Biochemist: What surface does this nanobody cover on its target, a thioredoxin-like fold domain-containing protein from Candidatus Altarchaeales?

The target sequence: MVKLVLYTGTNCPKCPAAHGVVEEVANELGLVNGKDYVVKNIDDEEVMIEALQNQVASTPAIVINNEVAFIGDVPSKEELLKKLK

The starting binder: EVQVVESGGGLVQPGGSLRLSCAASGFSFITVDVIIGWYRQAPGNQHERVAIINGNGVAFYPDSVKGRFTISRDNAKNTGYLQMNSLKSEDTAVYYCATPANLRGTRATFYWGQGTQVTVSS

Backbone model:
């Protein structure tokens, strides 16, 4: 089962685009928000600490099955699909 | 290449204050939404996180320093700061600024600078 975490920040210009790509891929693959993927904001202390433990120190970032897939940029739909195969 | 250089340490009496600086190079605080942290290590101990701050200016502290230490950043100067007030002998340690070395791609690593010594002694 796929577990994808999208880390965002409130002052993060690229984060809306990253969120859009995740939603587009989730819709295509039938992934459910809250079950197969979640979106977390680093303005929350627990989320910031969790991100650092996953070696994520910038946003946007996508972690798939506990492995960092993308940091600091917005993947294409195709790039994200490739990581989920 | 990402680098950090800590400065501002020294010898100070209990109750005193110091301001540490973290000069970063190889990336820009303005163009990267990055989390920056200050950590310290006393001899024989593991690193202890004493402050973290995100790109939105949100900061967190452990109880051991809360109310006495303040982390800040000046993104235009590519510099982080740690203001330490009401210093105690227990604060004696080498202080490190941590920032991610790989801010893009598929792998993140944190780099420590060389550290700056803070000694609180009568």
């Amino acid at each position: 089962m796929v577990k994808l975490v999208l880390y965002t920040g409130t002052n993060c210009p690229k984060c809306p685009a990253a969120h859009g790509v995740v939603e587009e891929v989730a819709n295509e693959l039938g992934l459910v928000n809250g079950k197969d993927y979640v979106v977390k904001n680093i303005d929350d202390e627990e989320v910031m600490i969790e991100a650092l433990q996953n070696q994520v120190a910038s946003t946007p970032a996508i972690v798939i099955n506990n492995e960092v897939a993308f940091i600091g940029d917005v993947p294409s739909k195709e790039e994200l699909l490739k990581k989920l195969k | 290449e990402v680098q950090v250089v800590e400065s501002g340490g020294g010898l100070v009496q209990p109750g005193g204050s110091l301001r540490l600086s973290c000069a970063a190079s190889g990336f820009s605080f303005i163009t990267v939404d990055v989390i920056i942290g200050w950590y310290r290590q006393a001899p024989g101990n593991q690193h202890e996180r004493v402050a973290i701050i995100n790109g939105n200016g949100v900061a967190f502290y452990p109880d051991s320093v809360k109310g006495r230490f303040t982390i800040s950043r000046d993104n235009a100067k590519n510099t982080g700061y740690l203001q330490m007030n009401s210093l105690k002998s227990e604060d004696t340690a080498v202080y490190y600024c941590a920032t991610p070395a790989n801010l893009r791609g598929t792998r993140a690593t944190f780099y420590w600078g060389q550290g700056t010594q803070v000694t609180v002694s009568s």

Structural biologist: It covers a helix bearing the hydrophobic M48 and L52, plus the flanking loops. From the binder's CDR1, I35 rests on that helix and D33 hydrogen-bonds to target T59. In CDR2, N54 and N56 hydrogen-bond to target D43, while CDR3 reaches toward target I71. All structures and outcomes here are computed rather than measured, so real binding may differ.

Biochemist: Call the best design so far the template. What does I35T/V58W do to it?

Structural biologist: It gives a predicted loss. Binder I35 sits against target I42, M48, L52 and A57, and binder V58 against target D43. Polar threonine may suit that greasy patch less, but the mutant has no reliable placement to inspect.

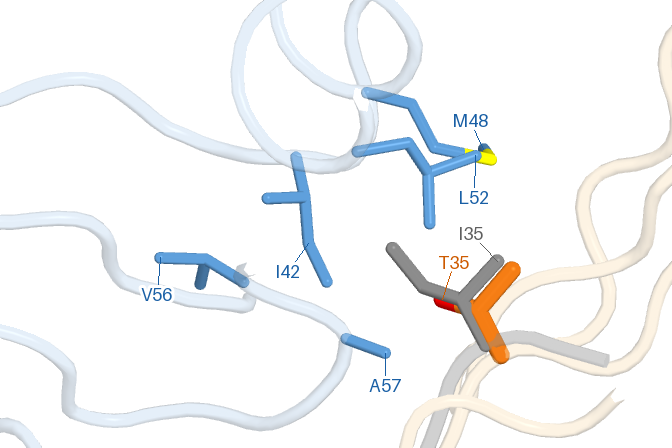
I35T overlaid on the template's pose, with the old side chain gray, the new one orange and target I42, M48, L52 and A57 blue. Each close-up shows one of several predicted models, with close polar atoms joined by dashes; the text goes by what most predictions agree on, which may be fewer bonds.

Biochemist: And N54K/R104G?

Structural biologist: That mutant scores below the template. Its pose is uncertain, but it replaces an asparagine bonded to target D43 and the I42 backbone, and an arginine salt-bridged to target D73. Either could matter.

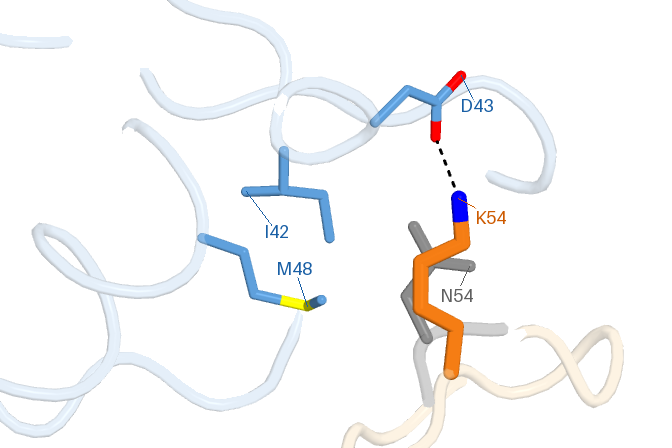
N54K beside target I42, D43 and M48.

Biochemist: What about T106M/R107L in CDR3?

Structural biologist: Predicted affinity decreases. Binder T106 leans on target A69, and R107 only grazes target I71. With no dependable model of the mutant, these modest contacts leave the loss unexplained.

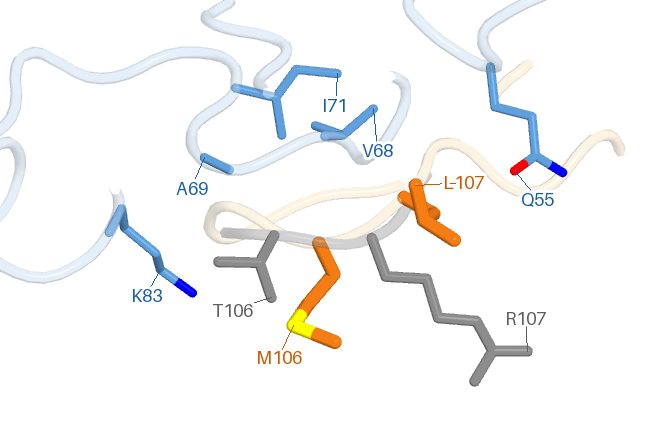
T106M/R107L with target Q55, A69 and I71.

Biochemist: How does F60M/T106K fare?

Structural biologist: It is a poorer predicted binder. The ring of binder F60 lies across target D44, E45 and M48, and flexible methionine may cover them less well. The pose is unresolved, though, and the lysine could contribute.

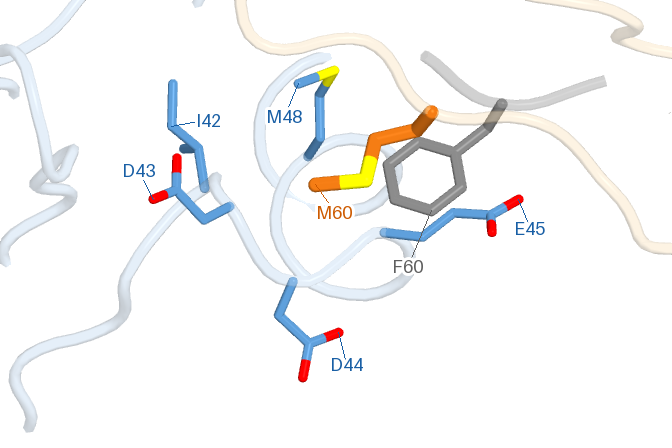
F60M near target D44, E45 and M48.

Biochemist: What happens with G55L/R107P?

Structural biologist: A large predicted gain makes this the template. Binder G55 hardly reaches target N11, whereas leucine settles against target I42. Proline trades arginine's glancing contact for one with target Q55, and may stiffen CDR3. The pose also shifts: binder D33 bonds to target S58 instead of T59, and framework R49 meets target I49. Neither edit can take sole credit.

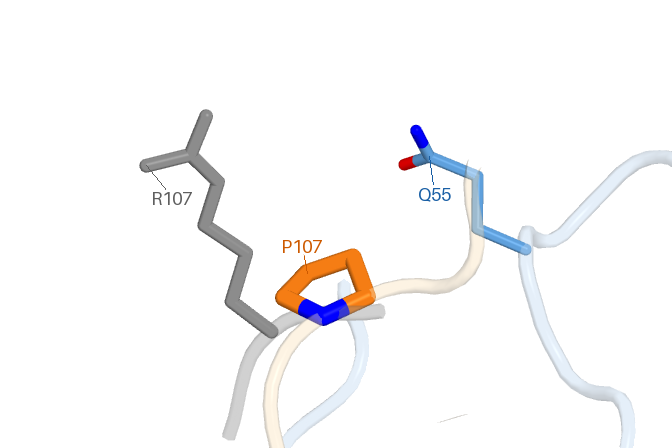
R107P beside target Q55.

Biochemist: From there, D33E/N54I?

Structural biologist: The modelled interaction gets much weaker. No clear pose emerges, but isoleucine cannot reproduce an amide's hydrogen bonds around target I42 and D43, and the longer glutamate may overshoot target S58.

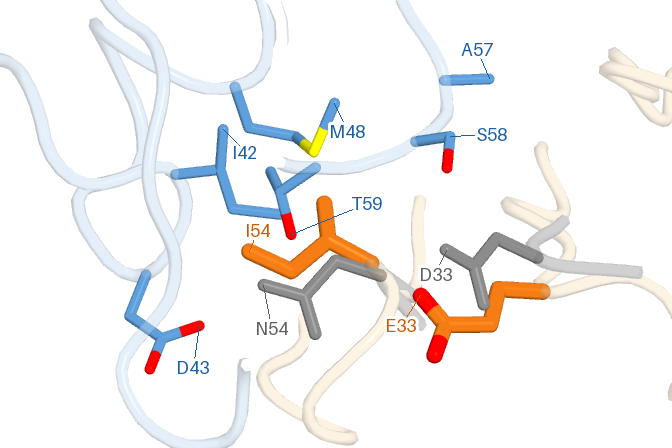
D33E/N54I overlaid on the template's pose, with target I42, D43 and S58.

Biochemist: What of L55W/N56R in CDR2?

Structural biologist: It scores below the template. Tryptophan lies on target A57 and S58 rather than I42. Arginine replaces a hydrogen bond to target D43 with a salt bridge and also bonds to the target's T10 backbone. But binder N54 loses its hydrogen bonds and V58 its contact, so the new interactions may cost more than they return.

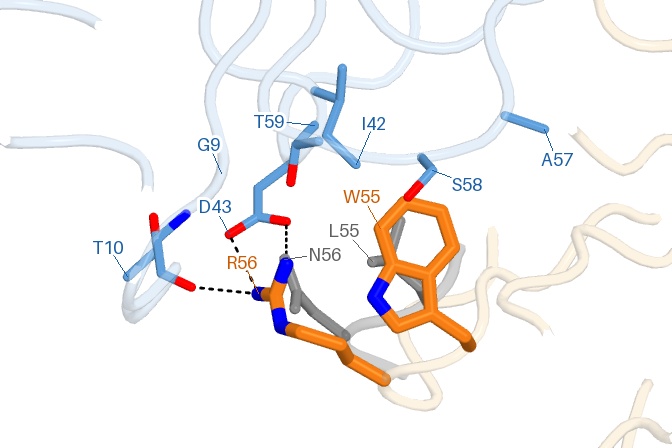
L55W/N56R among target T10, I42, D43, A57 and S58.

Biochemist: And P100I/T106R?

Structural biologist: Predicted affinity increases, and this becomes the template. The edited residues don't explain it: isoleucine only brushes target L52, where proline rests more firmly, and neither residue at binder position 106 holds a contact. The benefit may be indirect, since binder D33 gains a bond to the target's T59 backbone and binder A108 now meets target V56.

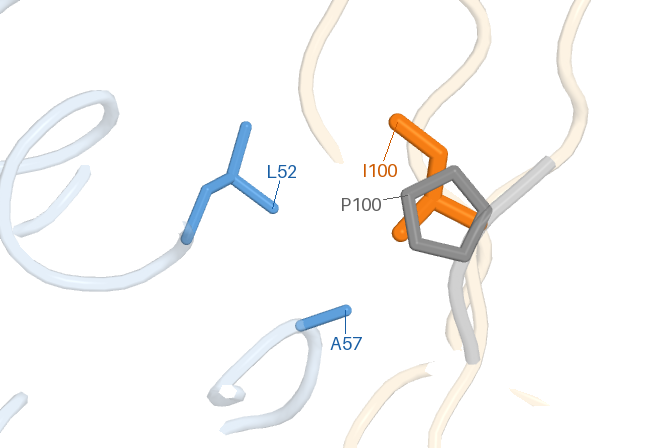
P100I near target L52 and A57.

Biochemist: How about N102S/A108D?

Structural biologist: That is a large predicted loss, with no trustworthy pose. Binder N102 hydrogen-bonds to the backbone of target Q55, A57 and S58, a network serine may be too short to span. Binder A108 pairs backbone to backbone with target Q55, probably an awkward place for a charge.

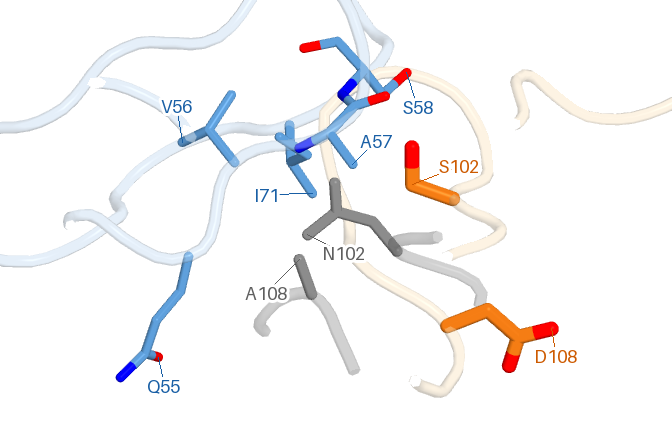
N102S/A108D overlaid on the template's pose, with target Q55, V56, A57 and S58.

Biochemist: What does N54H/F60Y do?

Structural biologist: It scores far below the template. Both original residues touch target M48, and there may be little room for histidine's ring or tyrosine's hydroxyl. That is an inference, since the mutant's placement is uncertain.

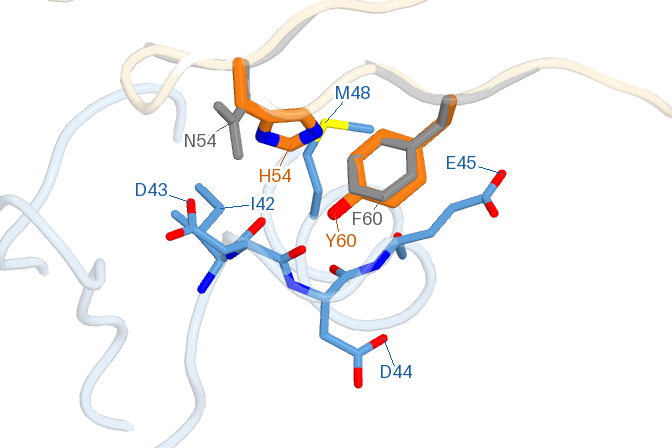
N54H/F60Y overlaid on the template's pose, with target I42, D43, E45 and M48.

Biochemist: And F60L/N102R?

Structural biologist: Predicted affinity decreases sharply, and no pose is convincing. Leucine lacks the flat face that phenylalanine lays on the target, while arginine is probably too long to reproduce asparagine's bonds to the target backbone.

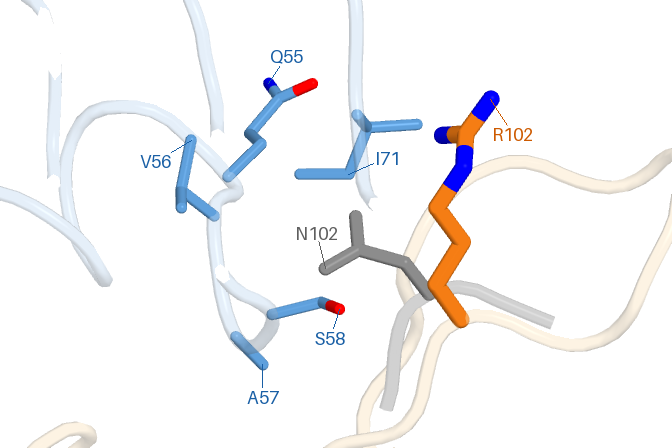
N102R overlaid on the template's pose, with target Q55, A57, S58 and I71.

Biochemist: What comes of N56A/A101W?

Structural biologist: A much poorer predicted binder, without a settled pose. Alanine has no side-chain amide to offer target D43. Binder A101 only skims target A57, so tryptophan might crowd that spot or bend CDR3.

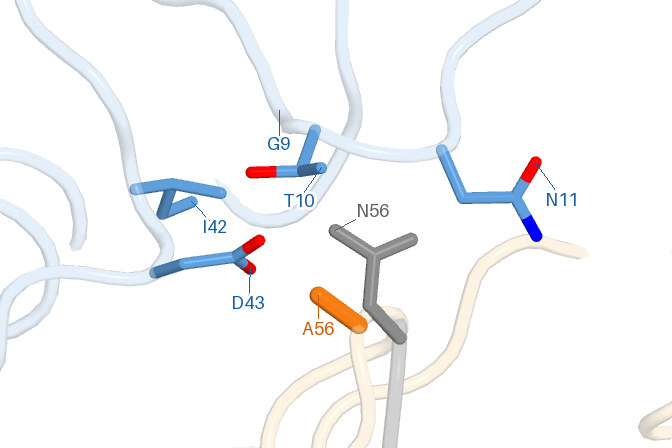
N56A overlaid on the template's pose, with target N11 and D43.

Biochemist: How does V58K/N102Y compare?

Structural biologist: The modelled interaction gets far weaker. Lysine near target D43 looks complementary, but no reliable pose supports a salt bridge. Tyrosine, meanwhile, replaces the compact amide that holds the target's Q55 to S58 loop.

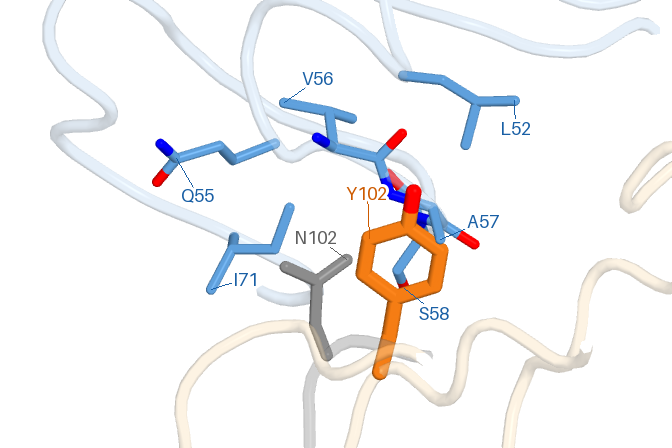
N102Y overlaid on the template's pose, with target Q55, A57, S58 and I71.

Biochemist: And D33L/N102S?

Structural biologist: It brings a large predicted loss. In a shifted pose, leucine lies against target L52, Q55 and A57 instead of bonding to S58 and T59, and serine bonds to target Q53 rather than the loop backbone. Binder N54 and L55 lose contacts with target I42. The original polar pair may help hold the binder in register.

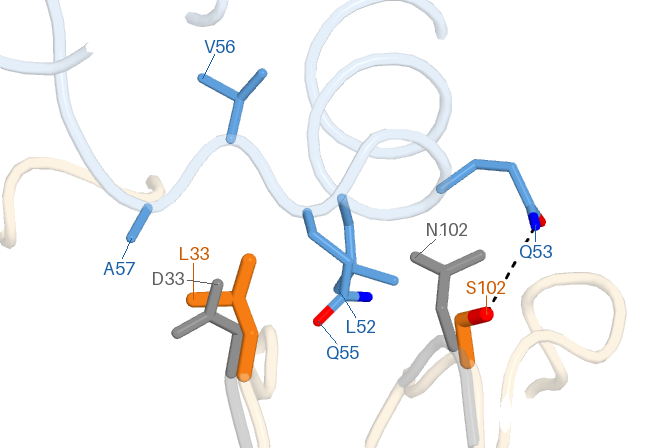
D33L/N102S with target L52, Q53, Q55 and A57, the template overlaid on the new pose.

Biochemist: What about A101P/A108I?

Structural biologist: It scores far below the template. Proline makes no lasting contact, and isoleucine stays on target Q55 but exchanges V56 for A57. Binder N102 and D33 lose their bonds to the backbone of target Q55 and T59, respectively, suggesting a distorted fit along that loop.

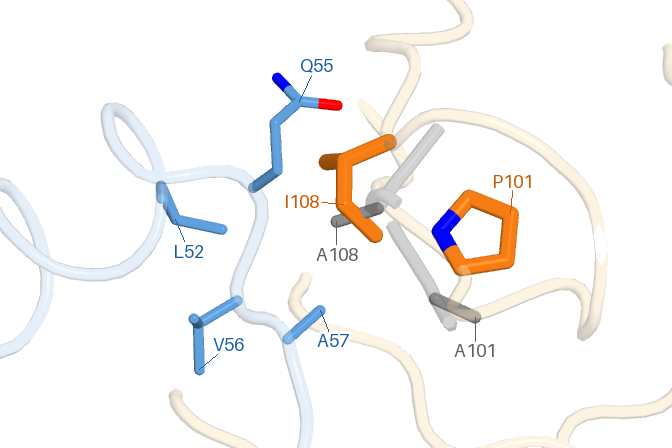
A101P/A108I beside target Q55, V56 and A57.

Biochemist: And F60D/G105A?

Structural biologist: Predicted affinity decreases steeply. The pose is uncertain, but aspartate would remove the ring and put negative charge by target D43, D44 and E45. Binder G105 scarcely touches target I71, though alanine could restrict the loop's shape.

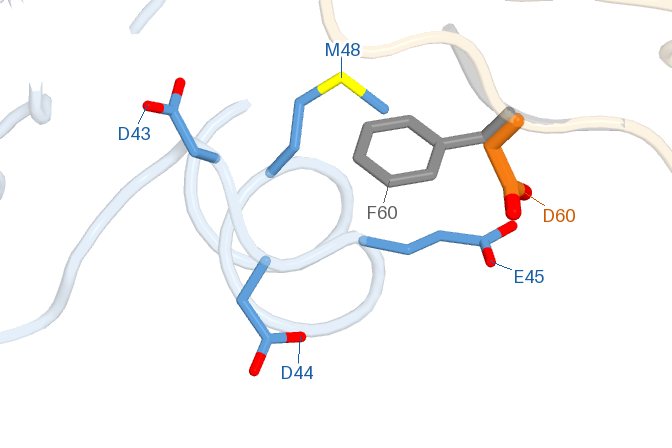
F60D overlaid on the template's pose, with target D43, D44, E45 and M48.

Biochemist: What does I35V/R106E give?

Structural biologist: A better predicted binder, which becomes the template. Valine keeps isoleucine's contacts with target L52 and A57 and adds M48, perhaps letting the surfaces settle closer. Binder N54 gains contact with target I42, and binder L55 with target S58. Binder position 106 still has no steady partner, though its charge reversal could contribute.

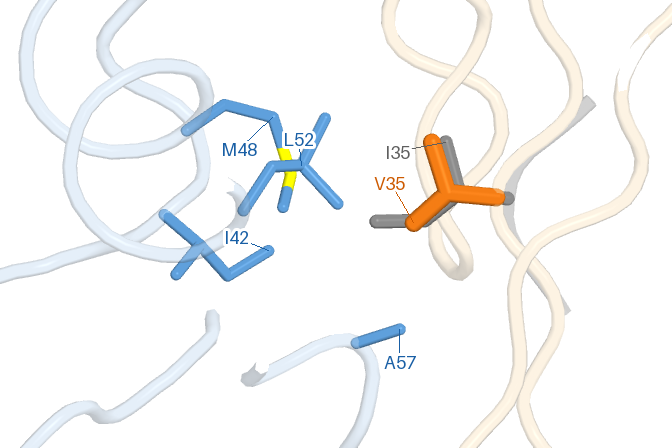
I35V with target M48, L52 and A57.

Biochemist: How does L55T/A108N do?

Structural biologist: The modelled interaction gets much weaker. Leucine lies against target I42 and S58, whereas threonine just grazes I42. Asparagine adds a bond to the target's L52 backbone but leaves V56, and binder D33 loses its bond to target S58. The new hydrogen bond apparently cannot repay those losses.

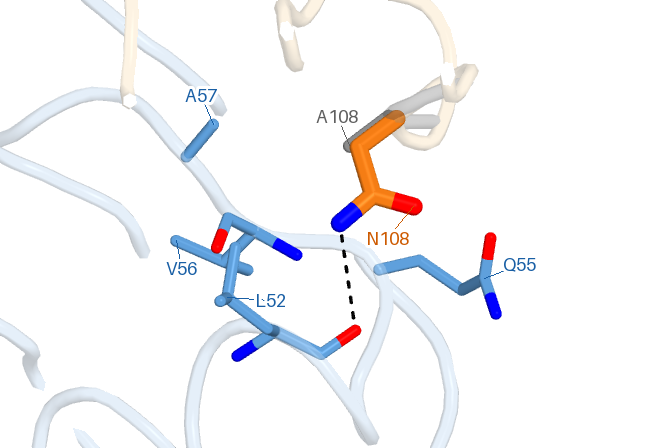
A108N beside target L52, Q55 and V56.

Biochemist: And V58N/A101F?

Structural biologist: That is a predicted loss. Asparagine still touches target D43, and phenylalanine, like alanine, only brushes target A57. The cost may lie nearby, where binder N54, L55 and A108 lose close packing with target I42, S58 and V56, respectively.

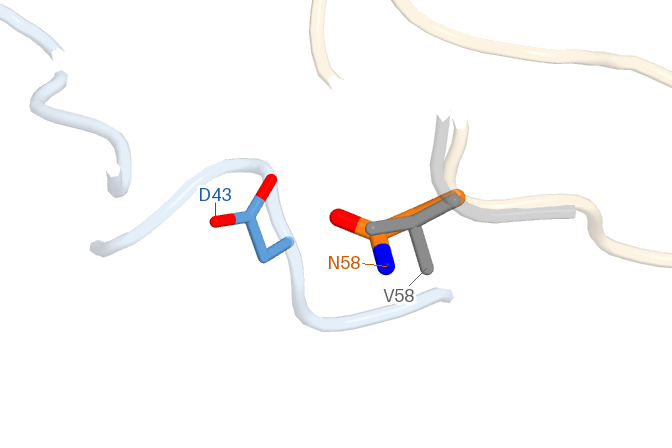
V58N beside target D43.

Biochemist: Which design ranks best overall?

Structural biologist: The one carrying I35V/G55L/P100I/T106E/R107P, which scores far above the start and has a confidently modelled interface.

Its sequence: EVQVVESGGGLVQPGGSLRLSCAASGFSFITVDVVIGWYRQAPGNQHERVAIINLNGVAFYPDSVKGRFTISRDNAKNTGYLQMNSLKSEDTAVYYCATIANLRGEPATFYWGQGTQVTVSS

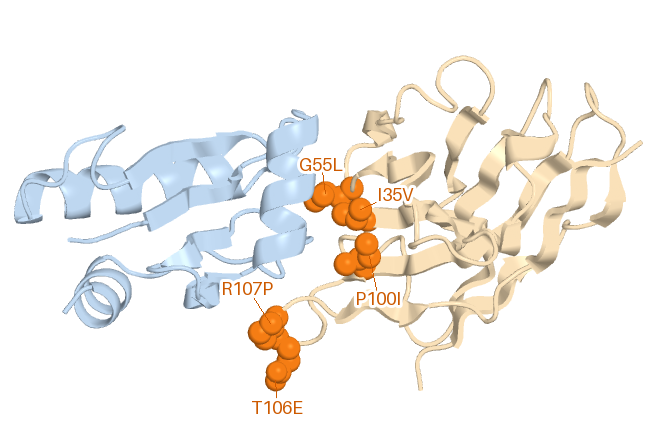
The whole final complex, with the target pale blue, the binder pale orange and side chains that differ from the start as orange spheres.

Biochemist: So what does this target want from a binder?

Structural biologist: The predictions favor a hydrophobic center flanked by short polar side chains, although paired edits make each position's role an inference. Binder V35 and I100 meet the target helix around L52, F60 lays a ring across target D43 to E45 and M48, and L55 covers target I42. On one flank, binder N54 and N56 hydrogen-bond to target D43, with V58 alongside. On the other, binder D33 and N102 bond to the target's Q55 to S58 loop, while P107 and a small A108 fit against it.

The predictions disfavor resizing those hydrogen-bonding side chains, replacing binder F60 even with tyrosine, or enlarging binder A101 or A108. Position 106 appears to accept either charge once it is out of contact. An extra salt bridge or hydrogen bond is not expected to help if it unsettles the contacts around it.